Mutating a minibinder against a Selenomonas head-tail connector protein

The target is a head-tail connector protein from Selenomonas, possibly a single domain of it: MAVTLAQVKDYLRIDADHENALLGTFMAAADSYLVAAVDGFTDKLSDTDFASKADMVKLALVSEMYRNRDPSNDQRTSFPYYIQSMIAQLQYWGDVVTEENSS

The starting minibinder is: SDIEDLKERTQEQLEEAAEDPDKAAEILEEFKREVEKQKEDIDSLELFFPIVPVVKAASKILDKIKDSKERKKFRSALRGLAYLAWQIAASIN

In silico complex, binder last:
Amino acid sequence: MAVTLAQVKDYLRIDADHENALLGTFMAAADSYLVAAVDGFTDKLSDTDFASKADMVKLALVSEMYRNRDPSNDQRTSFPYYIQSMIAQLQYWGDVVTEENSS
Amino acid sequence: SDIEDLKERTQEQLEEAAEDPDKAAEILEEFKREVEKQKEDIDSLELFFPIVPVVKAASKILDKIKDSKERKKFRSALRGLAYLAWQIAASIN
């Protein structure tokens, strides 16, 4: 599953091309974090509903990186709670509905 | 470049340590420390880009770890590196 640069630019309302490499880097950072934060992330992408949610989370991560690049605000120590909640939904995908199915 | 060489060496070390999650975690922590040292000398964009393939290589190791305790331990190290990548990305101007 892939979020494209065009989708990211549309989401952020960016028309110009001079930041394309930077946006690609933020997209890679979001991918890297999700791979590390979510067990079996790559394998779970075969579930199209999971993949759609993961795309939304990736867009949120890229948006956070893009909008909040000001190093003068050194208080950043964690993601905003809404992002943390979205990542938790990916980590615990299916647990609320399918917990009894794993038995 | 120096950071590209570090990336390649780390990928090789992780492959060699694929059967030893504790050693693989130490390799990730060493990579993280070296990345932190380079922050003073290398632009954040150039420093960030090589981290991605290291995280991907380590994720393949994570997927191979069957013991739940070893898996948790290695993921903790991998998550630390991914968070550093996030911090570096946030400093890109």
């Amino acid at each position: 599953m892939a979020v494209t640069l065009a989708q990211v630019k549309d989401y952020l309302r960016i028309d110009a091309d001079h930041e394309n490499a930077l946006l690609g880097t933020f997209m890679a950072a979001a991918d890297s974090y999700l791979v590390a934060a979510v067990d079996g992330f790559t394998d779970k992408l075969s579930d199209t509903d999971f993949a759609s949610k993961a795309d939304m989370v990736k867009l949120a991560l890229v948006s956070e990186m893009y909008r909040n690049r000001d190093p003068s605000n050194d208080q950043r120590t964690s993601f905003p709670y809404y992002i943390q909640s979205m990542i938790a939904q990916l980590q615990y995908w299916g647990d609320v509905v399918t917990e009894e199915n794993s038995s | 470049s120096d950071i590209e060489d570090l990336k390649e060496r780390t990928q090789e070390q992780l492959e060699e340590a694929a059967e030893d999650p504790d050693k693989a975690a130490e390799i990730l922590e060493e990579f993280k420390r070296e990345v932190e040292k380079q922050k003073e000398d290398i632009d954040s964009l150039e420093l960030f880009f090589p981290i991605v393939p290291v995280v991907k290589a380590a994720s393949k190791i994570l997927d191979k770890i069957k013991d739940s305790k070893e898996r948790k331990k290695f993921r903790s190290a991998l998550r630390g590196l991914a968070y550093l990548a996030w911090q570096i990305a946030a400093s890109i101007n």

All structures and binding effects described here are predicted by computation, not measured in a laboratory.

The first round makes R79T in the binder's helix 4, and predicted affinity rises sharply. Threonine rests against the target's A36 and A37, just as arginine did. Nearby, binder R75 gains contact with A37, while binder Y83 reaches target F79 and loses a backbone hydrogen bond to target T77. A compact, uncharged side chain may let the helices sit together more comfortably. This variant becomes the current lead.

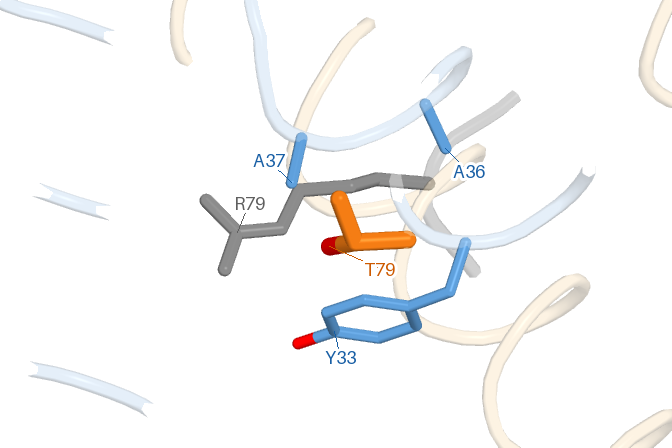
R79T beside target Y33, A36 and A37, with the old side chain gray, the new one orange and target residues blue. Dashes in these pictures mark polar contacts in a single prediction; a bond that most other predictions lack is treated as absent in the text.

Next, A82Q in the same helix greatly reduces predicted binding. Alanine lies against the ring of target Y33, whereas the glutamine variant has no reliable docked position. Its length or its polar amide could be responsible.

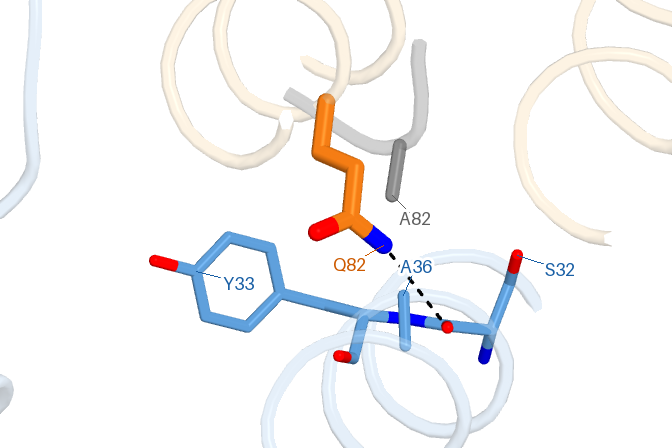
A82Q with target S32, Y33 and A36.

With A82M, predicted affinity also falls steeply, and the complex cannot be placed with confidence. Methionine is nonpolar and often pairs well with aromatic rings, so limited room against target Y33 is a likelier explanation than polarity.

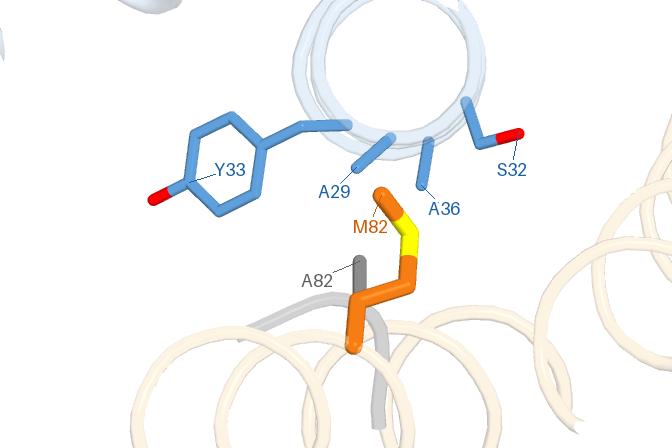
A82M with target A29, S32, Y33 and A36.

V55L, in helix 3, is predicted to impair binding severely. Valine contacts target S32, but leucine leaves the binding arrangement uncertain. Even a conservative hydrophobic swap changes reach and branching, which this spot may not accommodate.

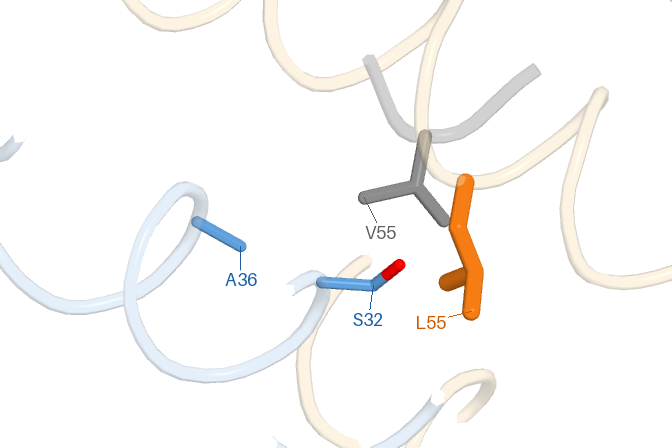
V55L near target S32 and A36.

Back in helix 4, L78W strongly reduces predicted binding. Leucine sits against target A36, and no dependable complex emerges with tryptophan. Its large, rigid ring probably cannot fit so close to the target helix.

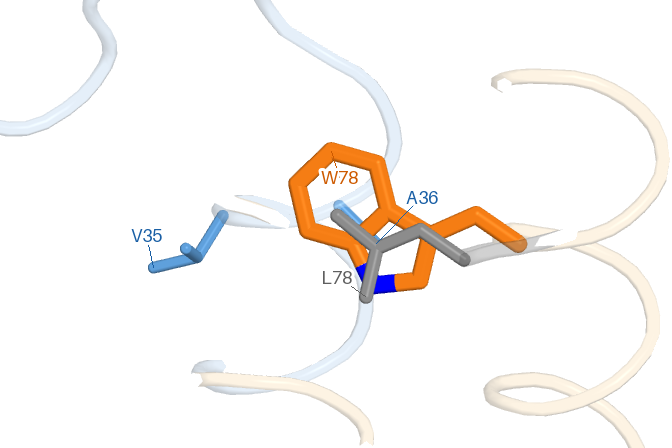
L78W beside target V35 and A36.

Predicted affinity drops sharply with A89Y. The binder's alanine meets target F26, while the tyrosine variant finds no convincing fit. Aromatic rings can stack favorably, but only when there is space, and here there seems to be little.

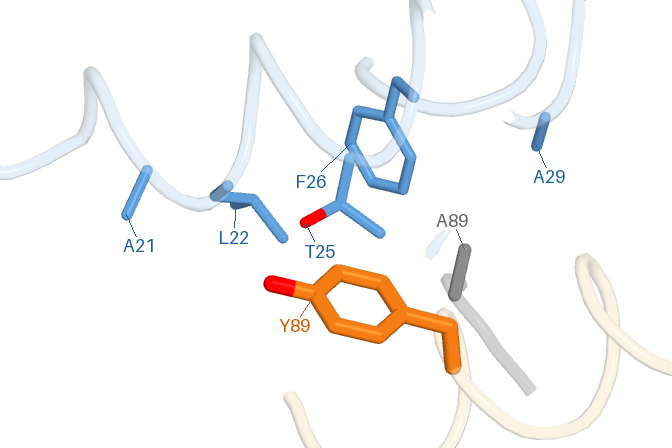
A89Y with target L22, T25 and F26.

R71V, also in helix 4, is predicted to impair binding greatly. In the current lead, this arginine forms a salt bridge with D39 in a target loop. Valine has neither the charge nor the reach to replace it, which may be why the docking becomes uncertain.

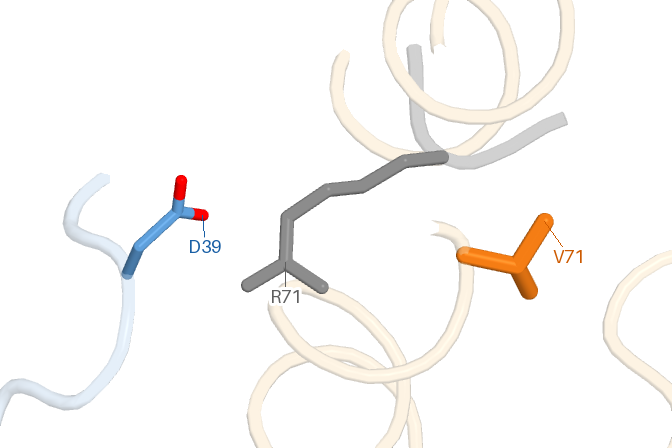
R71V near target D39, with the variant overlaid on the earlier design's pose.

One helical turn along, R75F brings a large fall in predicted affinity. R75 both lies against target A37 and pairs with target D39, and the phenylalanine variant cannot be docked reliably. A ring offers nonpolar surface but no positive charge for the aspartate.

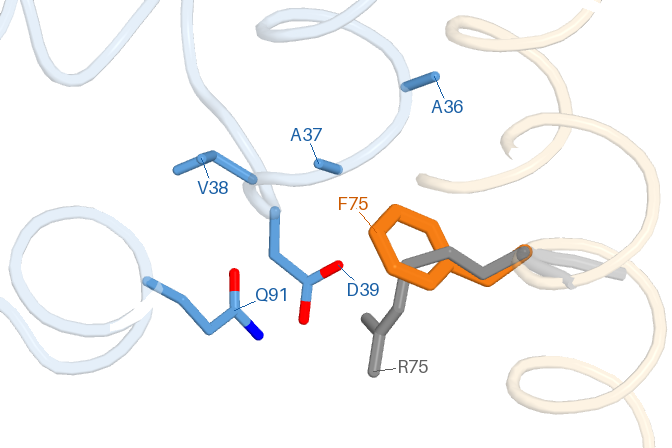
R75F near target A36, A37 and D39, with the variant overlaid on the earlier design's pose.

The mutation K39R, in the binder's helix 2, improves predicted binding. Neither lysine nor arginine keeps a consistent contact with the target. The one new feature, binder D63 approaching the similarly charged target D39, would ordinarily be unfavorable, so the contacts do not explain the gain. R39 joins T79 in the current lead.

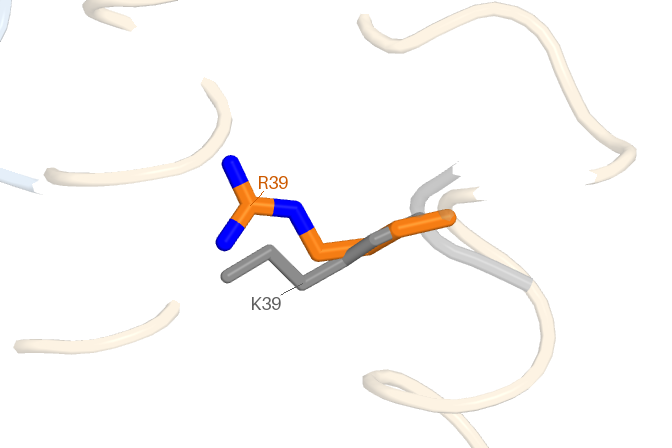
K39R, with no target residue close enough to be drawn.

With A90G, near the end of helix 4, predicted binding is reduced. Alanine nestles against target R69 and P71, but glycine only grazes F26, R69 and D70. Binder Y83 gains a hydrogen bond to the backbone of target S78, apparently too little compensation. Removing the methyl group probably costs packing and may loosen the helix.

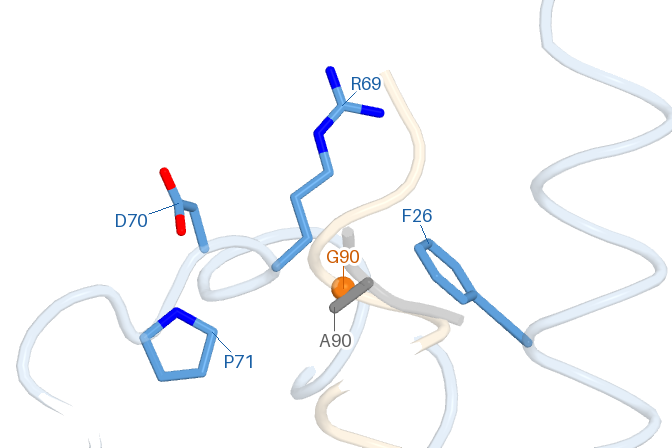
A90G with target F26, R69, D70 and P71.

Y83M lowers predicted affinity. The binder's tyrosine lies along the target loop from R76 to F79. Methionine keeps T77 and F79 and adds Y33, but lets go of R76 and S78. New contacts elsewhere, including a salt bridge from binder R39 to target D74, do not offset the change. A broad ring seems to cover this loop better than a flexible chain.

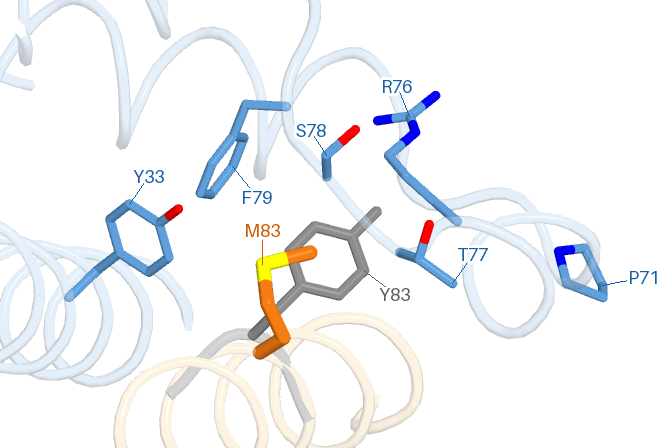
Y83M with target Y33 and the loop from R76 to F79.

W86V, in helix 4, is predicted to improve binding. Tryptophan contacts target F26, M65 and F79, and valine keeps the latter two while trading F26 for Y33. Binder Y83 regains its hydrogen bond to the target's S78 backbone, although its contact with target R76 is lost, as is that of binder V55 with target S32. This hydrophobic patch may simply fit a smaller side chain better. V86 is carried forward.

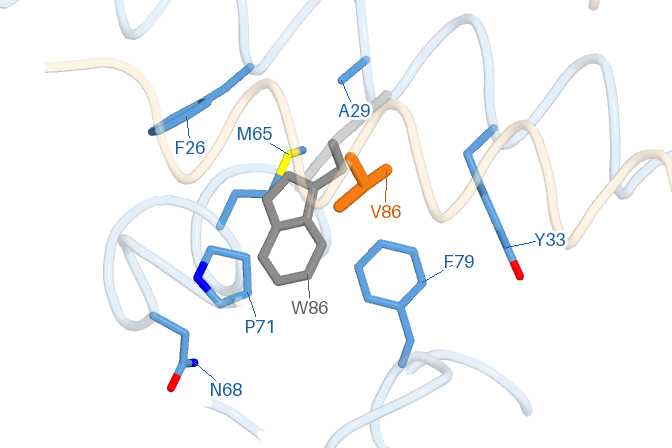
W86V among target F26, Y33, M65 and F79.

Predicted binding is greatly reduced by A89Q. Glutamine keeps alanine's contact with target F26, reaches R69 and hydrogen-bonds to the M65 backbone. However, binder F48 parts from target A28, binder V86 from Y33, and binder I92 from L22. As with tyrosine, size is the likely problem: a new hydrogen bond is a poor bargain if it displaces the surrounding packing.

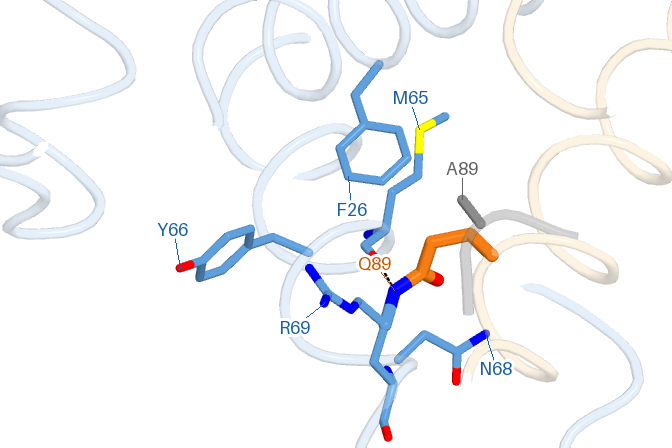
A89Q with target F26, M65 and R69, with the old binder overlaid on the new pose.

L45Y, in helix 3, leaves predicted binding essentially unchanged. Both side chains only brush target T25, suggesting a tolerant position at the rim. Binder Y83 picks up target R76 and binder Q87 hydrogen-bonds to the target's D74 backbone, without a clear benefit. The current lead keeps leucine.

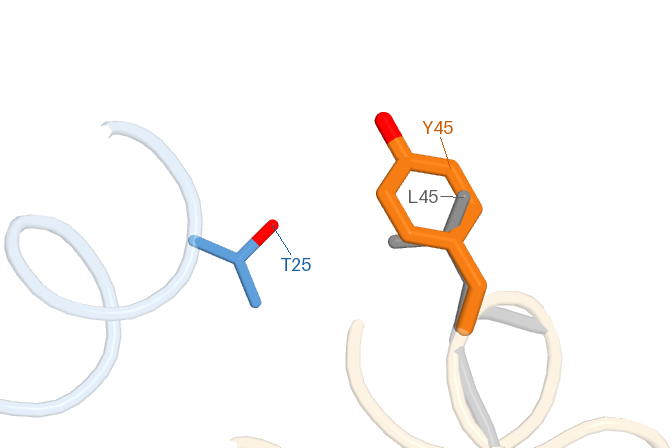
L45Y beside target T25.

With A90M, predicted affinity rises. In the current lead, alanine only skims the target around F26, M65 and N68 to D70. Methionine makes fuller contact with M65, N68 and R69, though binder V86 loses target Y33. Together with the glycine result, this suggests a space that rewards filling. M90 is retained.

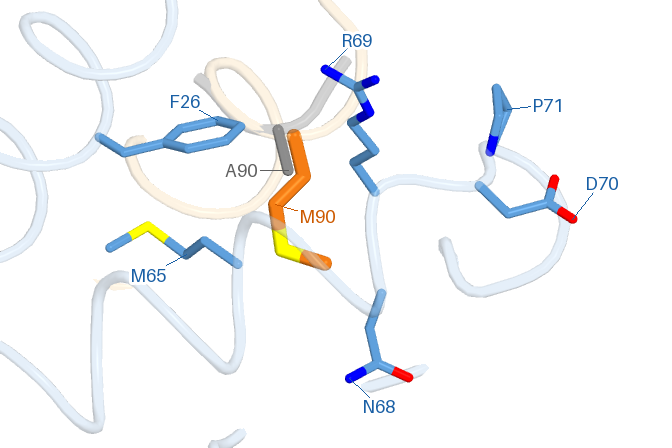
A90M with target M65, N68, R69 and D70.

The next round combines D22K in helix 2, I42T in a binder loop and V52L in helix 3, and predicted binding is improved. Binder positions 22 and 42 have no lasting target contact before or after, while L52 lightly touches target A28 as well as the S32 that valine brushed. Elsewhere, binder D63 hydrogen-bonds to the target's G40 backbone, and binder R75 regains target A37. Binder M90 loses target N68 but forms a backbone-to-backbone hydrogen bond with D70. No single mutation can be credited, and all three enter the current lead.

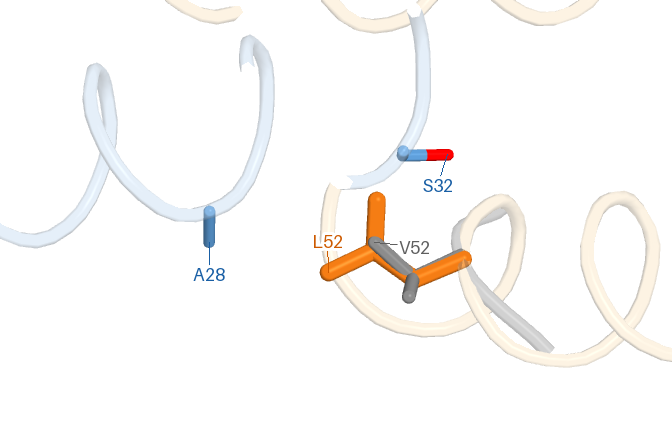
V52L beside target A28 and S32.

A82E is predicted to impair binding severely. Alanine's contact with target Y33 gives way to an unresolved docking arrangement. Burying a charge is costly, but since glutamine and methionine fare similarly, crowding is the simplest shared explanation.

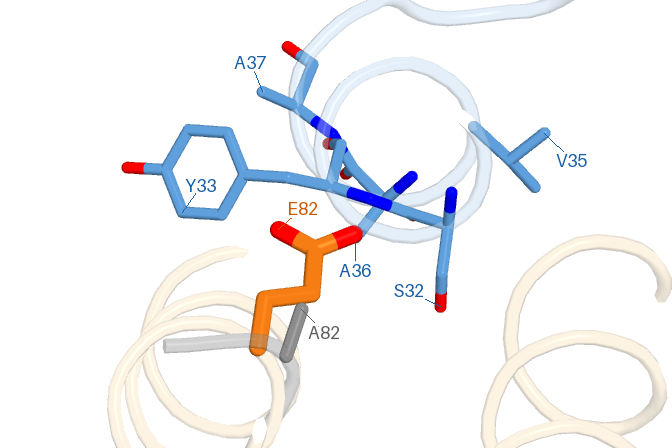
A82E near target S32, Y33 and A36, with the variant overlaid on the earlier design's pose.

Predicted affinity falls sharply with R75N. Asparagine just grazes target A36, giving up arginine's contact with A37 and its salt bridge to D39. Binder T79 also separates from target A36 and A37, and binder D63 loses its hydrogen bond to target G40. Neither a polar nor an aromatic replacement serves, so arginine's charge and length probably matter.

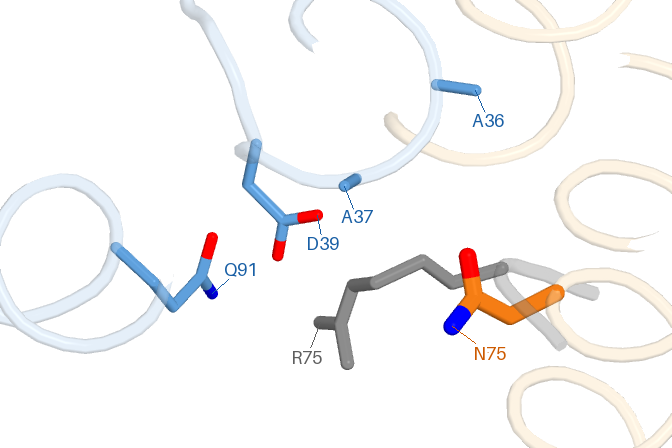
R75N with target A36, A37 and D39.

Together, R39K in helix 2, Y83S in helix 4 and N93I at the binder's tail greatly reduce predicted binding. Position 39 loses a glancing contact with target D74. Serine merely brushes target Y33, where tyrosine covered both it and the loop from R76 to F79. Isoleucine exchanges asparagine's packing on target P71 for a faint touch on R69, and binder R75 and T79 both lose target A37. Removing the tyrosine ring is a plausible cause, but this round cannot separate the mutations.

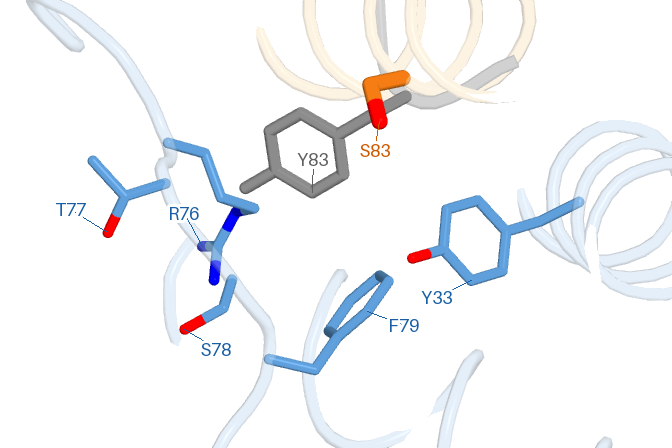
Y83S with target Y33 and the loop from R76 to F79.

The best design overall carries D22K, K39R, I42T, V52L, R79T, W86V and A90M. Its interface is modelled with confidence, and its predicted binding is greatly improved over the start.

Its sequence is: SDIEDLKERTQEQLEEAAEDPKKAAEILEEFKREVEKQREDTDSLELFFPILPVVKAASKILDKIKDSKERKKFRSALTGLAYLAVQIAMSIN

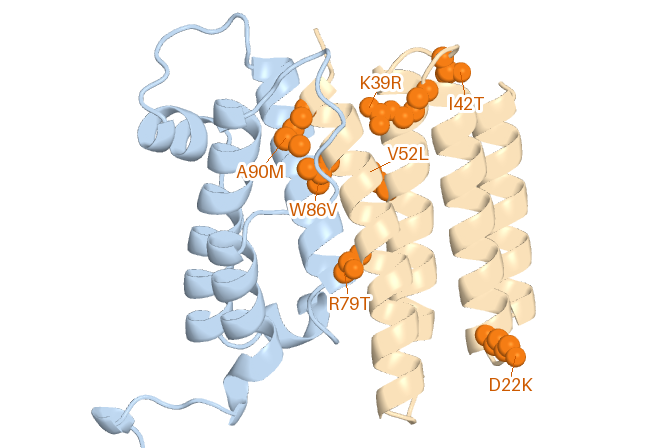
The final complex, with the target pale blue, the binder pale orange and side chains that differ from the start as orange spheres.

Against this target, the predictions favor a closely fitted helix 4 with side chains sized to each site. They favor alanine at binder positions 82 and 89, facing target Y33 and F26, and moderate sizes at L78 and T79, around target A36 and A37. Compact V86 suits the hydrophobic patch of target M65 and F79, while the longer M90 reaches target M65 and R76. Binder Y83 supplies a broad ring for the target loop from R76 to F79, and binder R71 and R75 supply long, positive side chains for target D39.

Supporting contacts, not tested individually, come from binder F48 on target T25, A28 and A29, binder I92 on target L22, binder N93 on target P71, and hydrogen bonds from binder D63 and Q87 to the target backbone. The predictions argue against adding bulk at binder positions 55, 78, 82 or 89, removing either arginine that pairs with target D39, giving up the ring at 83, or trimming position 90 to glycine.